# Substitutions in an antibody Fv against a DUF695 domain-containing protein

Target, a DUF695 domain-containing protein: MTSLPPVHTQSDLLAVWRQLMEPLGFGGSSVWMLRIQPDRAVVPQVVEIAEVEGPPEPDLTESFAEVLRLLDQDDPGHAYAFLRSRPGTGTADHTDRAWAAFLYDAGRVAGVGVEVVHLATDADVVPLPLDEIGLGRTA

Starting Fv, numbered sequentially along its heavy (H:) and light (L:) chains: VH: QVQLQESGPGLVKPSETLSLTCAVSGYNLGLFQAWGWIRQPPGKGLEWIGSIYSNGETKYNPSLKSRVTISVDTSKNQFSLKLSSVTAADTAVYYCAGTLIHIRAALNWGQGTLVTVSS VL: QSVLTQPPSVSAAPGQKVTISCSGSSSVIGGDRLSWYQQLPGTAPKLLIYDSIQRLSGIPDRFSGSKSGTSATLGITGLQTGDEADYYCGTWDKNGAWVFGGGTKLEIK

Predicted structure:
Amino acid sequence: MTSLPPVHTQSDLLAVWRQLMEPLGFGGSSVWMLRIQPDRAVVPQVVEIAEVEGPPEPDLTESFAEVLRLLDQDDPGHAYAFLRSRPGTGTADHTDRAWAAFLYDAGRVAGVGVEVVHLATDADVVPLPLDEIGLGRTA
Amino acid sequence: QVQLQESGPGLVKPSETLSLTCAVSGYNLGLFQAWGWIRQPPGKGLEWIGSIYSNGETKYNPSLKSRVTISVDTSKNQFSLKLSSVTAADTAVYYCAGTLIHIRAALNWGQGTLVTVSS
Amino acid sequence: QSVLTQPPSVSAAPGQKVTISCSGSSSVIGGDRLSWYQQLPGTAPKLLIYDSIQRLSGIPDRFSGSKSGTSATLGITGLQTGDEADYYCGTWDKNGAWVFGGGTKLEIK
């Protein structure tokens, strides 16, 4: 199978997600996963976690982190790229940010690299960088 | 701008193998999804023959499974259908079609090619 | 026999509205991921609606989809003579097999 273009920057990753998610228009909410090899080639397999309409349950972080850790044990040094897709044209909402925070947190707990999380809506594909989703941070 | 085009013989003799190729342009096969073959006997509905997925896995219509092989050639950006031991019942318009990952539907279709099974 | 059931035909006059139904078991339809295709005479099928309600870019808004339980509906308003075609619903079952309904012929009087 021919691989997707290599991912060195956030712009590269955004371009990959746009190729995969266009044409836009979503009937339900999903989280999608790509894996990126140590040489930055994208594994040509996309995993969908469908029917994730509400925010993630807080107690799932450890379970999901264990899945990521097992994947990393089988293929060490891979990075993980996630995208949330959902219906609607509005900019990121509380649920979108909660999913991004969960995915970043699961990666941290698992000890694997998580690339910038993206959001695909009926209008656009946009990044959700960790420093812009600061839910649960004290100030 | 994705284009699919079927090619192959339009006439096949009974008991022989029907062989078709779908050429894909404007899209790299490695960026996808699933690619499939669908046929339509004259005056009848659409019948899925089988498909090949990005992970290399194939799925075939159970009624045809013993006679069908679908394969891909990524260096030529093509995929193919072989249907063995054909009879007049296999006369149909044959379409290739492709999907994107989040659209679980046949988004891109070829124009179709009529294959007639006749002596 | 198709596991997705459609009426064999519907008819209406230009400018009118028509609906075409598609039904199946929950094991076939699964979630809400049903598609609709238009096949004009002598041409390949063309995707109109996916995920039960999502209109593909470039499809006029007089085409719409809806779903209730294990049933889905394609609605066409403002009928034009160029809408005379066969319409198919389709889905991917839980095993990845592609499933099509038997088709509905729309005749414009």
């Amino acid at each position: 199978m021919t691989s997707l273009p290599p991912v060195h920057t956030q712009s590269d990753l955004l371009a990959v997600w746009r190729q995969l998610m266009e044409p836009l228009g979503f009937g339900g909410s999903s989280v999608w996963m790509l894996r990126i090899q140590p040489d930055r080639a994208v594994v040509p397999q996309v995993v969908e976690i469908a029917e994730v309409e509400g925010p993630p349950e807080p107690d799932l972080t450890e379970s999901f982190a264990e899945v990521l850790r097992l994947l990393d044990q089988d293929d060490p040094g891979h990075a993980y790229a996630f995208l949330r897709s959902r219906p609607g044209t509005g900019t990121a909402d509380h649920t979108d940010r909660a999913w991004a925070a969960f995915l970043y947190d699961a990666g941290r707990v698992a000890g694997v690299g998580v690339e910038v999380v993206h959001l695909a809506t009926d209008a656009d594909v946009v990044p959700l960088p960790l420093d812009e989703i600061g839910l649960g941070r004290t100030a | 701008q994705v284009q699919l085009q079927e090619s192959g013989p339009g006439l096949v003799k009974p008991s022989e193998t029907l062989s078709l190729t779908c050429a894909v342009s404007g899209y790299n096969l490695g960026l996808f999804q699933a690619w499939g073959w669908i046929r339509q006997p004259p005056g009848k509905g659409l019948e899925w023959i089988g498909s090949i997925y990005s992970n290399g896995e194939t799925k075939y219509n159970p009624s045809l499974k013993s006679r069908v092989t679908i394969s891909v050639d990524t260096s030529k950006n093509q995929f193919s259908l072989k249907l063995s031991s054909v009879t007049a019942a296999d006369t149909a318009v044959y379409y290739c079609a492709g999907t994107l990952i989040h659209i679980r539907a046949a988004l891109n279709w070829g124009q179709g090619t009529l294959v007639t099974v006749s002596s | 026999q198709s596991v997705l059931t459609q009426p064999p035909s519907v008819s209406a006059a230009p400018g009118q509205k028509v609906t075409i139904s598609c039904s199946g078991s929950s094991s076939v339809i699964g979630g809400d991921r049903l598609s609709w295709y238009q096949q004009l005479p002598g041409t390949a099928p063309k995707l109109l609606i996916y995920d039960s309600i999502q209109r593909l870019s470039g499809i006029p808004d007089r085409f719409s989809g809806s779903k209730s339980g294990t049933s889905a509906t394609l609605g066409i308003t403002g009928l034009q003579t160029g809408d005379e075609a066969d319409y198919y619903c389709g889905t991917w079952d839980k095993n990845g097999a592609w499933v099509f309904g038997g088709g509905t012929k729309l005749e414009i009087k």

Every structure here, and every gain, loss or tie in binding, was computed rather than measured.

## Tryptophan in place of L:Tyr50

Introducing tryptophan at this framework position lowered the predicted affinity. The tyrosine had hydrogen-bonded to the backbone of target Leu24 and Gly25, whereas the variant could not be placed reliably. The bulkier ring or the missing hydroxyl may have been responsible. The starting Fv remained the template, the best design so far.

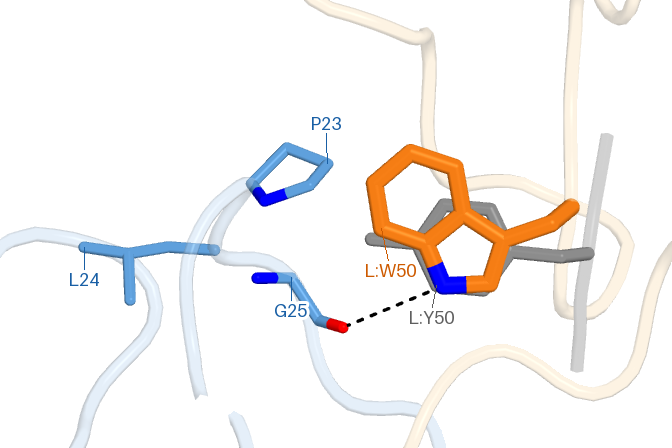
Tryptophan (orange) in place of L:Tyr50 (gray), beside target Pro23, Leu24 and Gly25 (blue). In every panel, a dashed line is a polar contact in that particular model; only those that persist from model to model count as bonds in the text.

## Lysine in place of L:Ile53

Predicted binding strength for the lysine variant seemed higher than for the template. Neither residue at this CDR-L2 position kept a steady hold on the target, so contacts did not explain the gain. L:Lys53 was carried forward.

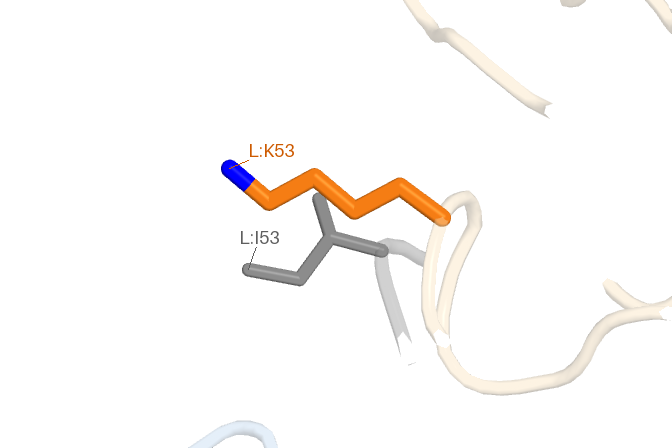
Lysine in place of L:Ile53, with no target residue near enough to draw.

## Tyrosine in place of H:Gly30, threonine of H:Leu31, arginine of L:Tyr50 and lysine of L:Leu56

With these four substitutions, computed binding came out far weaker than for the template. H:Leu31 had rested against target Leu4, Leu20 and Pro44, and L:Tyr50 had bonded to the Gly25 backbone. H:Gly30 and L:Leu56 had only grazed Pro44 and Pro23, respectively. No dependable complex emerged, perhaps because both firmer contacts were disturbed at once. The template was kept.

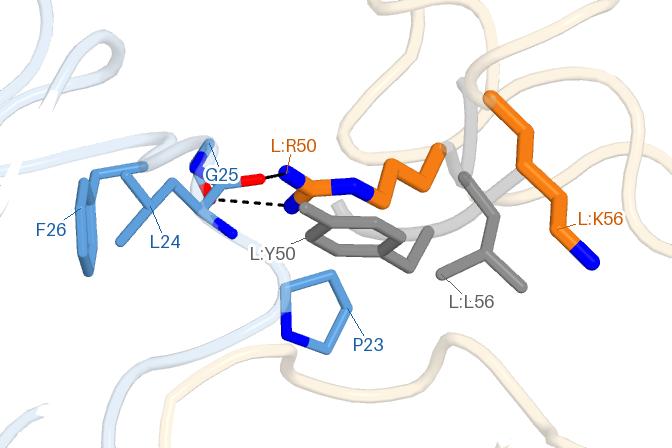
Arginine in place of L:Tyr50 and lysine in place of L:Leu56, near target Pro23 to Phe26.

## Serines in place of H:Gly30 and H:Leu31

The double serine mutant was expected to bind far less avidly than the template. Its position on the target was uncertain. In this background, CDR-H1 may have depended on the leucine's nonpolar contact with target Leu4, Leu20 and Pro44, although the two substitutions were not separated. The design was dropped.

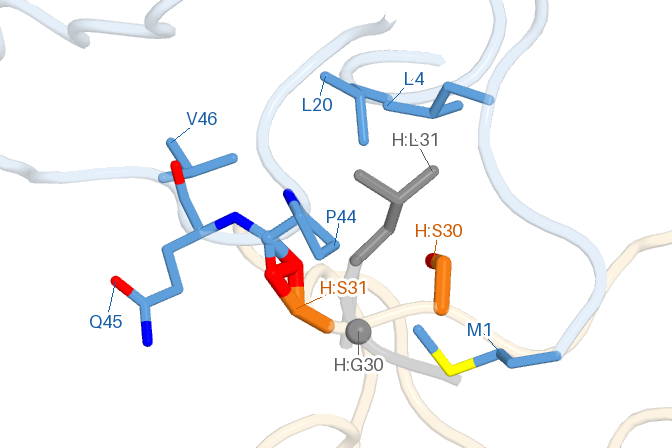
Serines in place of H:Gly30 and H:Leu31, near target Leu4, Leu20 and Pro44.

## Leucine in place of H:Asn28, serine of H:Leu31, proline of H:Ile101 and valine of L:Gln54

This variant was predicted to gain affinity. In CDR-H3, H:Pro101 kept the isoleucine's contacts with target Trp32 and Val46 but lost Leu20 and Met21. H:Ser31 merely brushed Pro44, H:Leu28 added Leu4 to light contacts with Thr2 and Ser3, and L:Val54 lay against Gly25 instead of Phe26.

These contacts did not account for the gain. Proline may have stiffened the loop in a useful shape, but no substitution could be credited alone. All four entered the template.

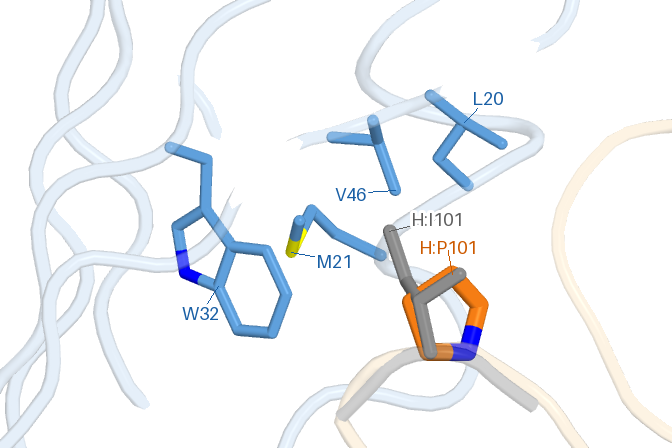
Proline in place of H:Ile101, beside target Leu20, Met21, Trp32 and Val46.

## Serine in place of H:Gly30

The serine variant, set against the template, was modelled as a roughly equivalent binder. Glycine had made no lasting contact, while serine skimmed target Thr2, Ser3, Leu4 and Pro44, and H:Tyr27 gained a hydrogen bond to the Gln19 backbone. These additions apparently counted for little, and glycine stayed.

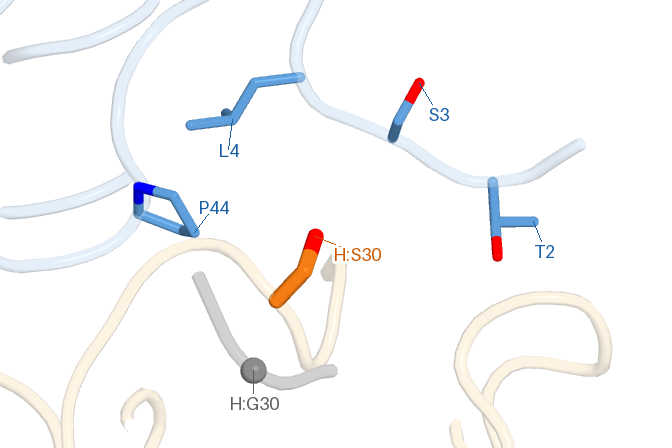
Serine in place of H:Gly30, with the old binder laid onto the new pose, near target Thr2, Ser3, Leu4 and Pro44.

## Lysine in place of H:Leu100

Introducing lysine at this CDR-H3 position raised the predicted affinity. Leucine had scarcely reached target Leu20, Glu22 and Pro23, whereas lysine hydrogen-bonded to the Gln19 backbone. H:Ser31 also settled against Gln19, while L:Tyr50 and L:Val54 lost their packing with Gly25. A long, positively charged donor probably suited the backbone carbonyls and acidic Glu22 nearby. This design became the template.

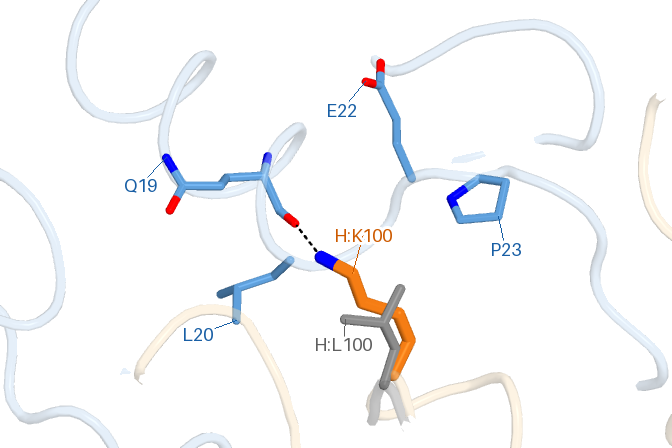
Lysine in place of H:Leu100, beside target Gln19, Leu20, Glu22 and Pro23.

## Phenylalanine in place of H:Ser31 and methionine of H:Ile103

Predicted binding strength for this variant seemed lower than for the template. Phenylalanine traded target Gln19 for Leu4, Leu20, Leu34, Val42, Pro44 and Gln45, while methionine stayed on Pro23. The binder shifted, and L:Tyr50 and L:Val54 regained their packing with Gly25. Broader contact therefore did not ensure a better design, and neither substitution was kept.

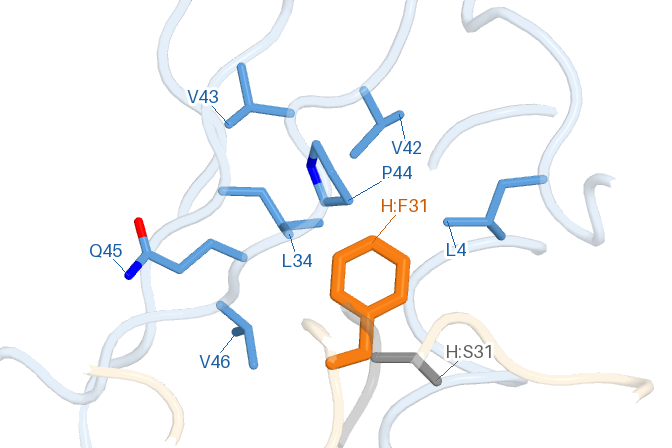
Phenylalanine in place of H:Ser31, with the old binder laid onto the new pose, near target Leu4, Leu34 and Val42 to Val46.

## Isoleucine in place of H:Leu28, tyrosine of H:Asn55, threonine of H:Pro101 and leucine of H:Ile103

With these substitutions, computed binding came out weaker than for the template. H:Ile28 met target Met1 instead of Leu4, and H:Tyr55 in CDR-H2 turned a faint touch on Gln45 into packing against Pro44 and Gln45. H:Thr101 kept the proline's contacts, by then Leu20, Trp32 and Val46, and added a bond to the Leu20 backbone. H:Leu103 stayed on Pro23.

The binder moved, gaining light-chain contacts with target Leu24, Gly25 and Gly27, but H:Tyr27 and H:Ser31 left Gln19 and H:Leu107 left Pro23. Those losses may have outweighed the gains. The template stood.

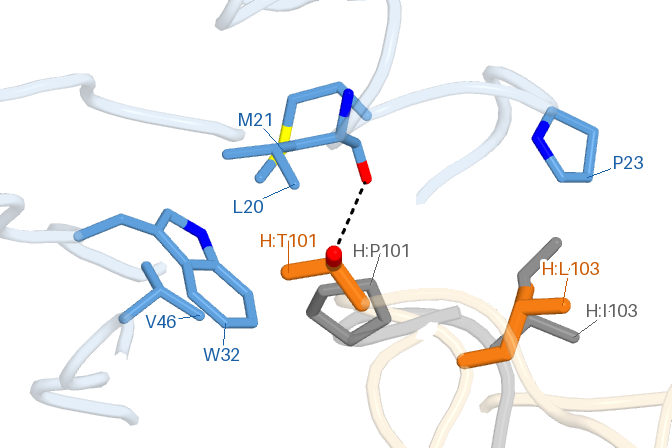
Threonine in place of H:Pro101 and leucine in place of H:Ile103, near target Leu20, Pro23, Trp32 and Val46.

## Leucine in place of H:Gly30, alanine of H:Pro101, valine of H:Leu107 and tyrosine of L:Leu56

This mutant was expected to bind less avidly than the template. H:Ala101 held target Trp32 but lost Leu20 and Val46, and H:Val107 fell away from Pro23. H:Leu30 grazed Pro44 instead of Ser3, Leu4 and Leu20. L:Tyr56 closed in on Pro23 and H:Leu28 gained Met1 and Thr2, but these perhaps could not offset the smaller CDR-H3 side chains. Nothing was carried forward.

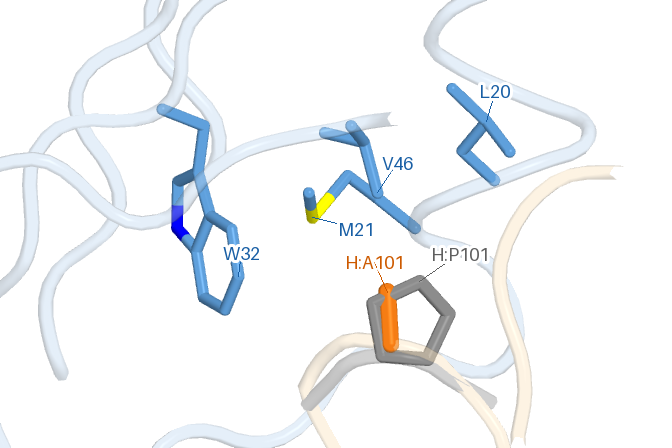
Alanine in place of H:Pro101, beside target Leu20, Met21, Trp32 and Val46.

## Arginine in place of H:Ser54 and glycine of L:Tyr50

This variant was predicted to lose a great deal of affinity. In CDR-H2, arginine replaced a light touch on target Pro44 with a hydrogen bond to the Val46 backbone, while glycine lost the tyrosine's bond to Gly25. New contacts from H:Tyr27 to Gln19, H:Leu28 to Thr2 and L:Val54 to Gly25 did not compensate. Removing the tyrosine was a plausible cause, given its earlier replacements, though arginine may have contributed. The template was unchanged.

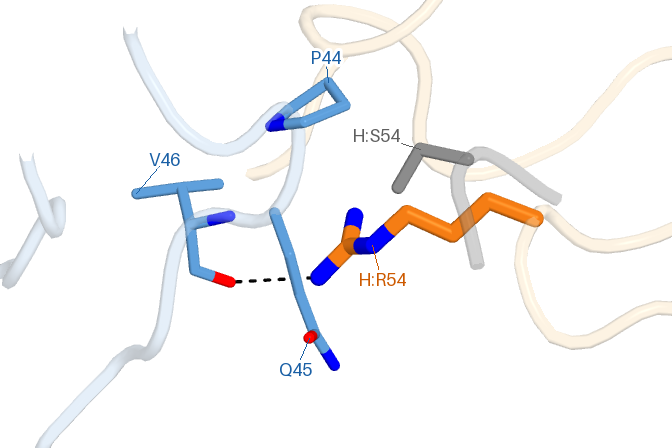
Arginine in place of H:Ser54, beside target Pro44, Gln45 and Val46.

## Serine in place of H:Gly30 and arginine of H:Lys100

This variant, set against the template, was modelled as a stronger binder. Where glycine had made only glancing contacts, serine hydrogen-bonded to the backbone of target Thr2. Arginine bonded to the backbone of Glu22 instead of Gln19. H:Tyr27 gained a bond to the Gln19 backbone, H:Ser31 lost its packing there, and L:Tyr50 and L:Val54 again lay against Gly25.

The serine's earlier neutral result hinted that arginine mattered more, but that test had used a different template. Both were carried forward.

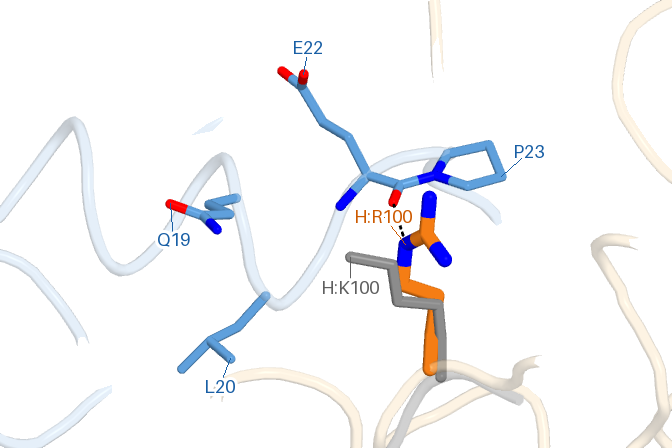
Arginine in place of H:Lys100, beside target Gln19, Leu20, Glu22 and Pro23.

## Tyrosine in place of H:Arg100

Introducing tyrosine here sharply lowered the predicted affinity. The hydrogen bond to the backbone of target Glu22 gave way to a marginal contact. This single substitution suggested that the site favored a flexible, positively charged donor over a large neutral ring. Arginine stayed.

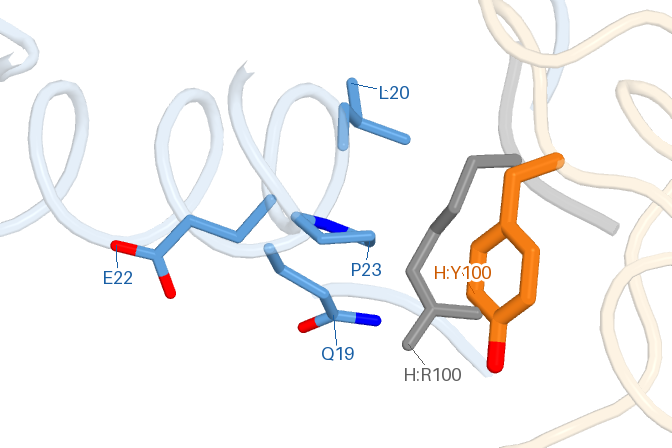
Tyrosine in place of H:Arg100, beside target Gln19, Leu20, Glu22 and Pro23.

## Methionine in place of H:Ile103

Predicted binding strength for the methionine variant seemed lower than for the template. Both side chains sat against target Pro23, so the contacts left the loss unexplained. Isoleucine's stiffer, beta-branched shape may have fitted better, consistent with the earlier designs carrying methionine or leucine here. It was retained.

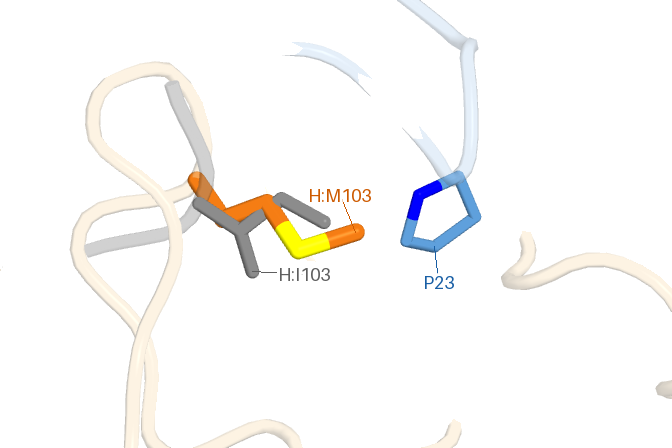
Methionine in place of H:Ile103, beside target Pro23.

## Threonine in place of H:Tyr27, isoleucine of H:Leu28, glutamate of H:Arg100 and valine of H:Pro101

With these substitutions, computed binding came out far weaker than for the template. H:Tyr27 and H:Arg100 had bonded to target Gln19 and Glu22, H:Leu28 had covered Met1 and Ser3, and H:Pro101 had met Leu20, Trp32 and Val46. The variant had no trustworthy placement. Glutamate may have been repelled by Glu22, but its effect was not isolated. The template was kept.

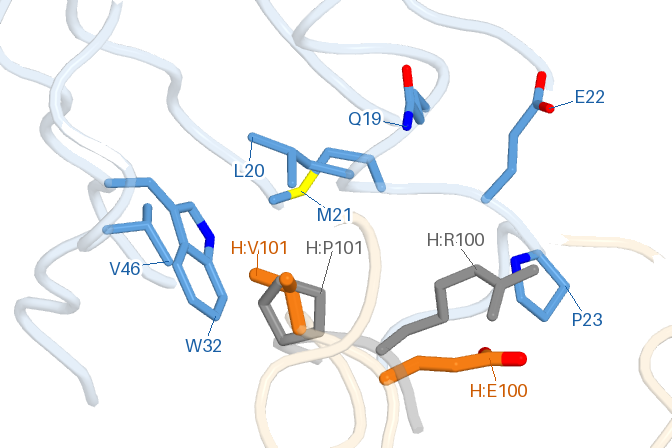
Valine in place of H:Pro101 and glutamate in place of H:Arg100, near target Gln19 to Pro23, Trp32 and Val46.

## Asparagine in place of H:Ser54

The asparagine mutant was expected to bind about as well as the template. It exchanged serine's hydrogen bond to the backbone of target Pro44 for slight contacts with Gln45 and Val46, suggesting that the bond contributed little. Serine stayed.

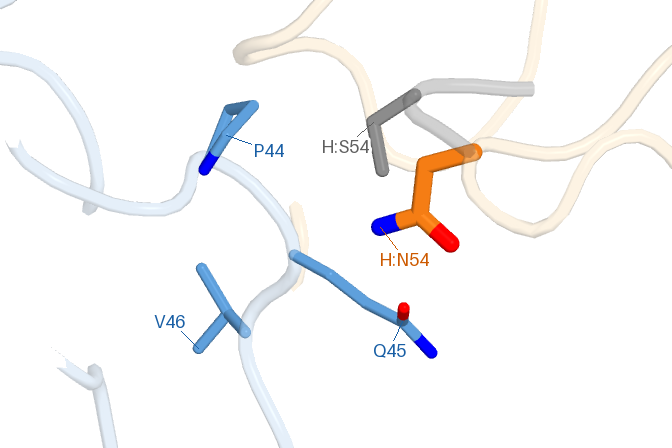
Asparagine in place of H:Ser54, beside target Pro44, Gln45 and Val46.

## The final design and what the predictions favored

The best design carried H:Leu28, H:Ser30, H:Ser31, H:Arg100, H:Pro101, L:Lys53 and L:Val54. It was predicted to bind far better than the starting Fv, with a confidently modelled interface.

Final sequence: VH: QVQLQESGPGLVKPSETLSLTCAVSGYLLSSFQAWGWIRQPPGKGLEWIGSIYSNGETKYNPSLKSRVTISVDTSKNQFSLKLSSVTAADTAVYYCAGTRPHIRAALNWGQGTLVTVSS VL: QSVLTQPPSVSAAPGQKVTISCSGSSSVIGGDRLSWYQQLPGTAPKLLIYDSKVRLSGIPDRFSGSKSGTSATLGITGLQTGDEADYYCGTWDKNGAWVFGGGTKLEIK

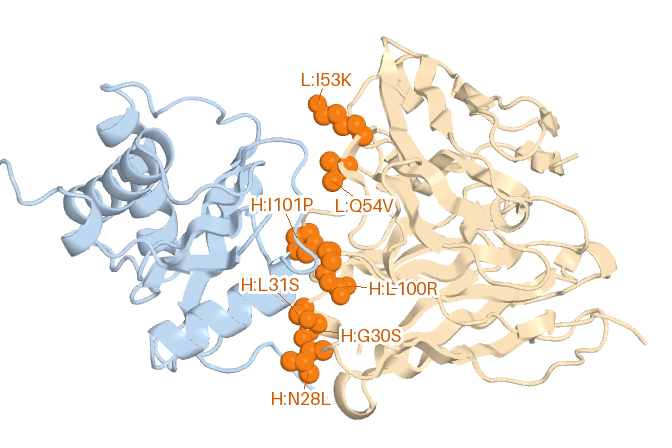
The final complex, with the target pale blue, the binder pale orange and the substituted side chains as orange spheres.

The predictions favored a CDR-H3 that combined backbone hydrogen bonds with compact nonpolar packing. This meant a long cationic donor, H:Arg100, at target Glu22, with H:Pro101 against Leu20, Trp32 and Val46, and aliphatic H:Ile103 and H:Leu107 on Pro23. H:His102, never varied, bonded to the backbone of Met21 and Pro23 and lay against Met21, Phe26 and Trp32.

Around this loop, the favored design kept L:Tyr50 bonded to target Gly25, H:Tyr27 and H:Ser31 bonded to Gln19, and H:Leu28 and H:Ser30 on the target's N-terminus. The two serines depended on context, since the same pair had done badly in an early template. H:Ser54 tolerated another small polar residue.

The predictions disfavored replacing L:Tyr50, putting tyrosine in place of H:Arg100 and putting methionine in place of H:Ile103. On weaker evidence from combined substitutions, they also argued against an acid in place of H:Arg100, smaller nonpolar residues in CDR-H3, and bulky additions accompanied by a shift of the binder.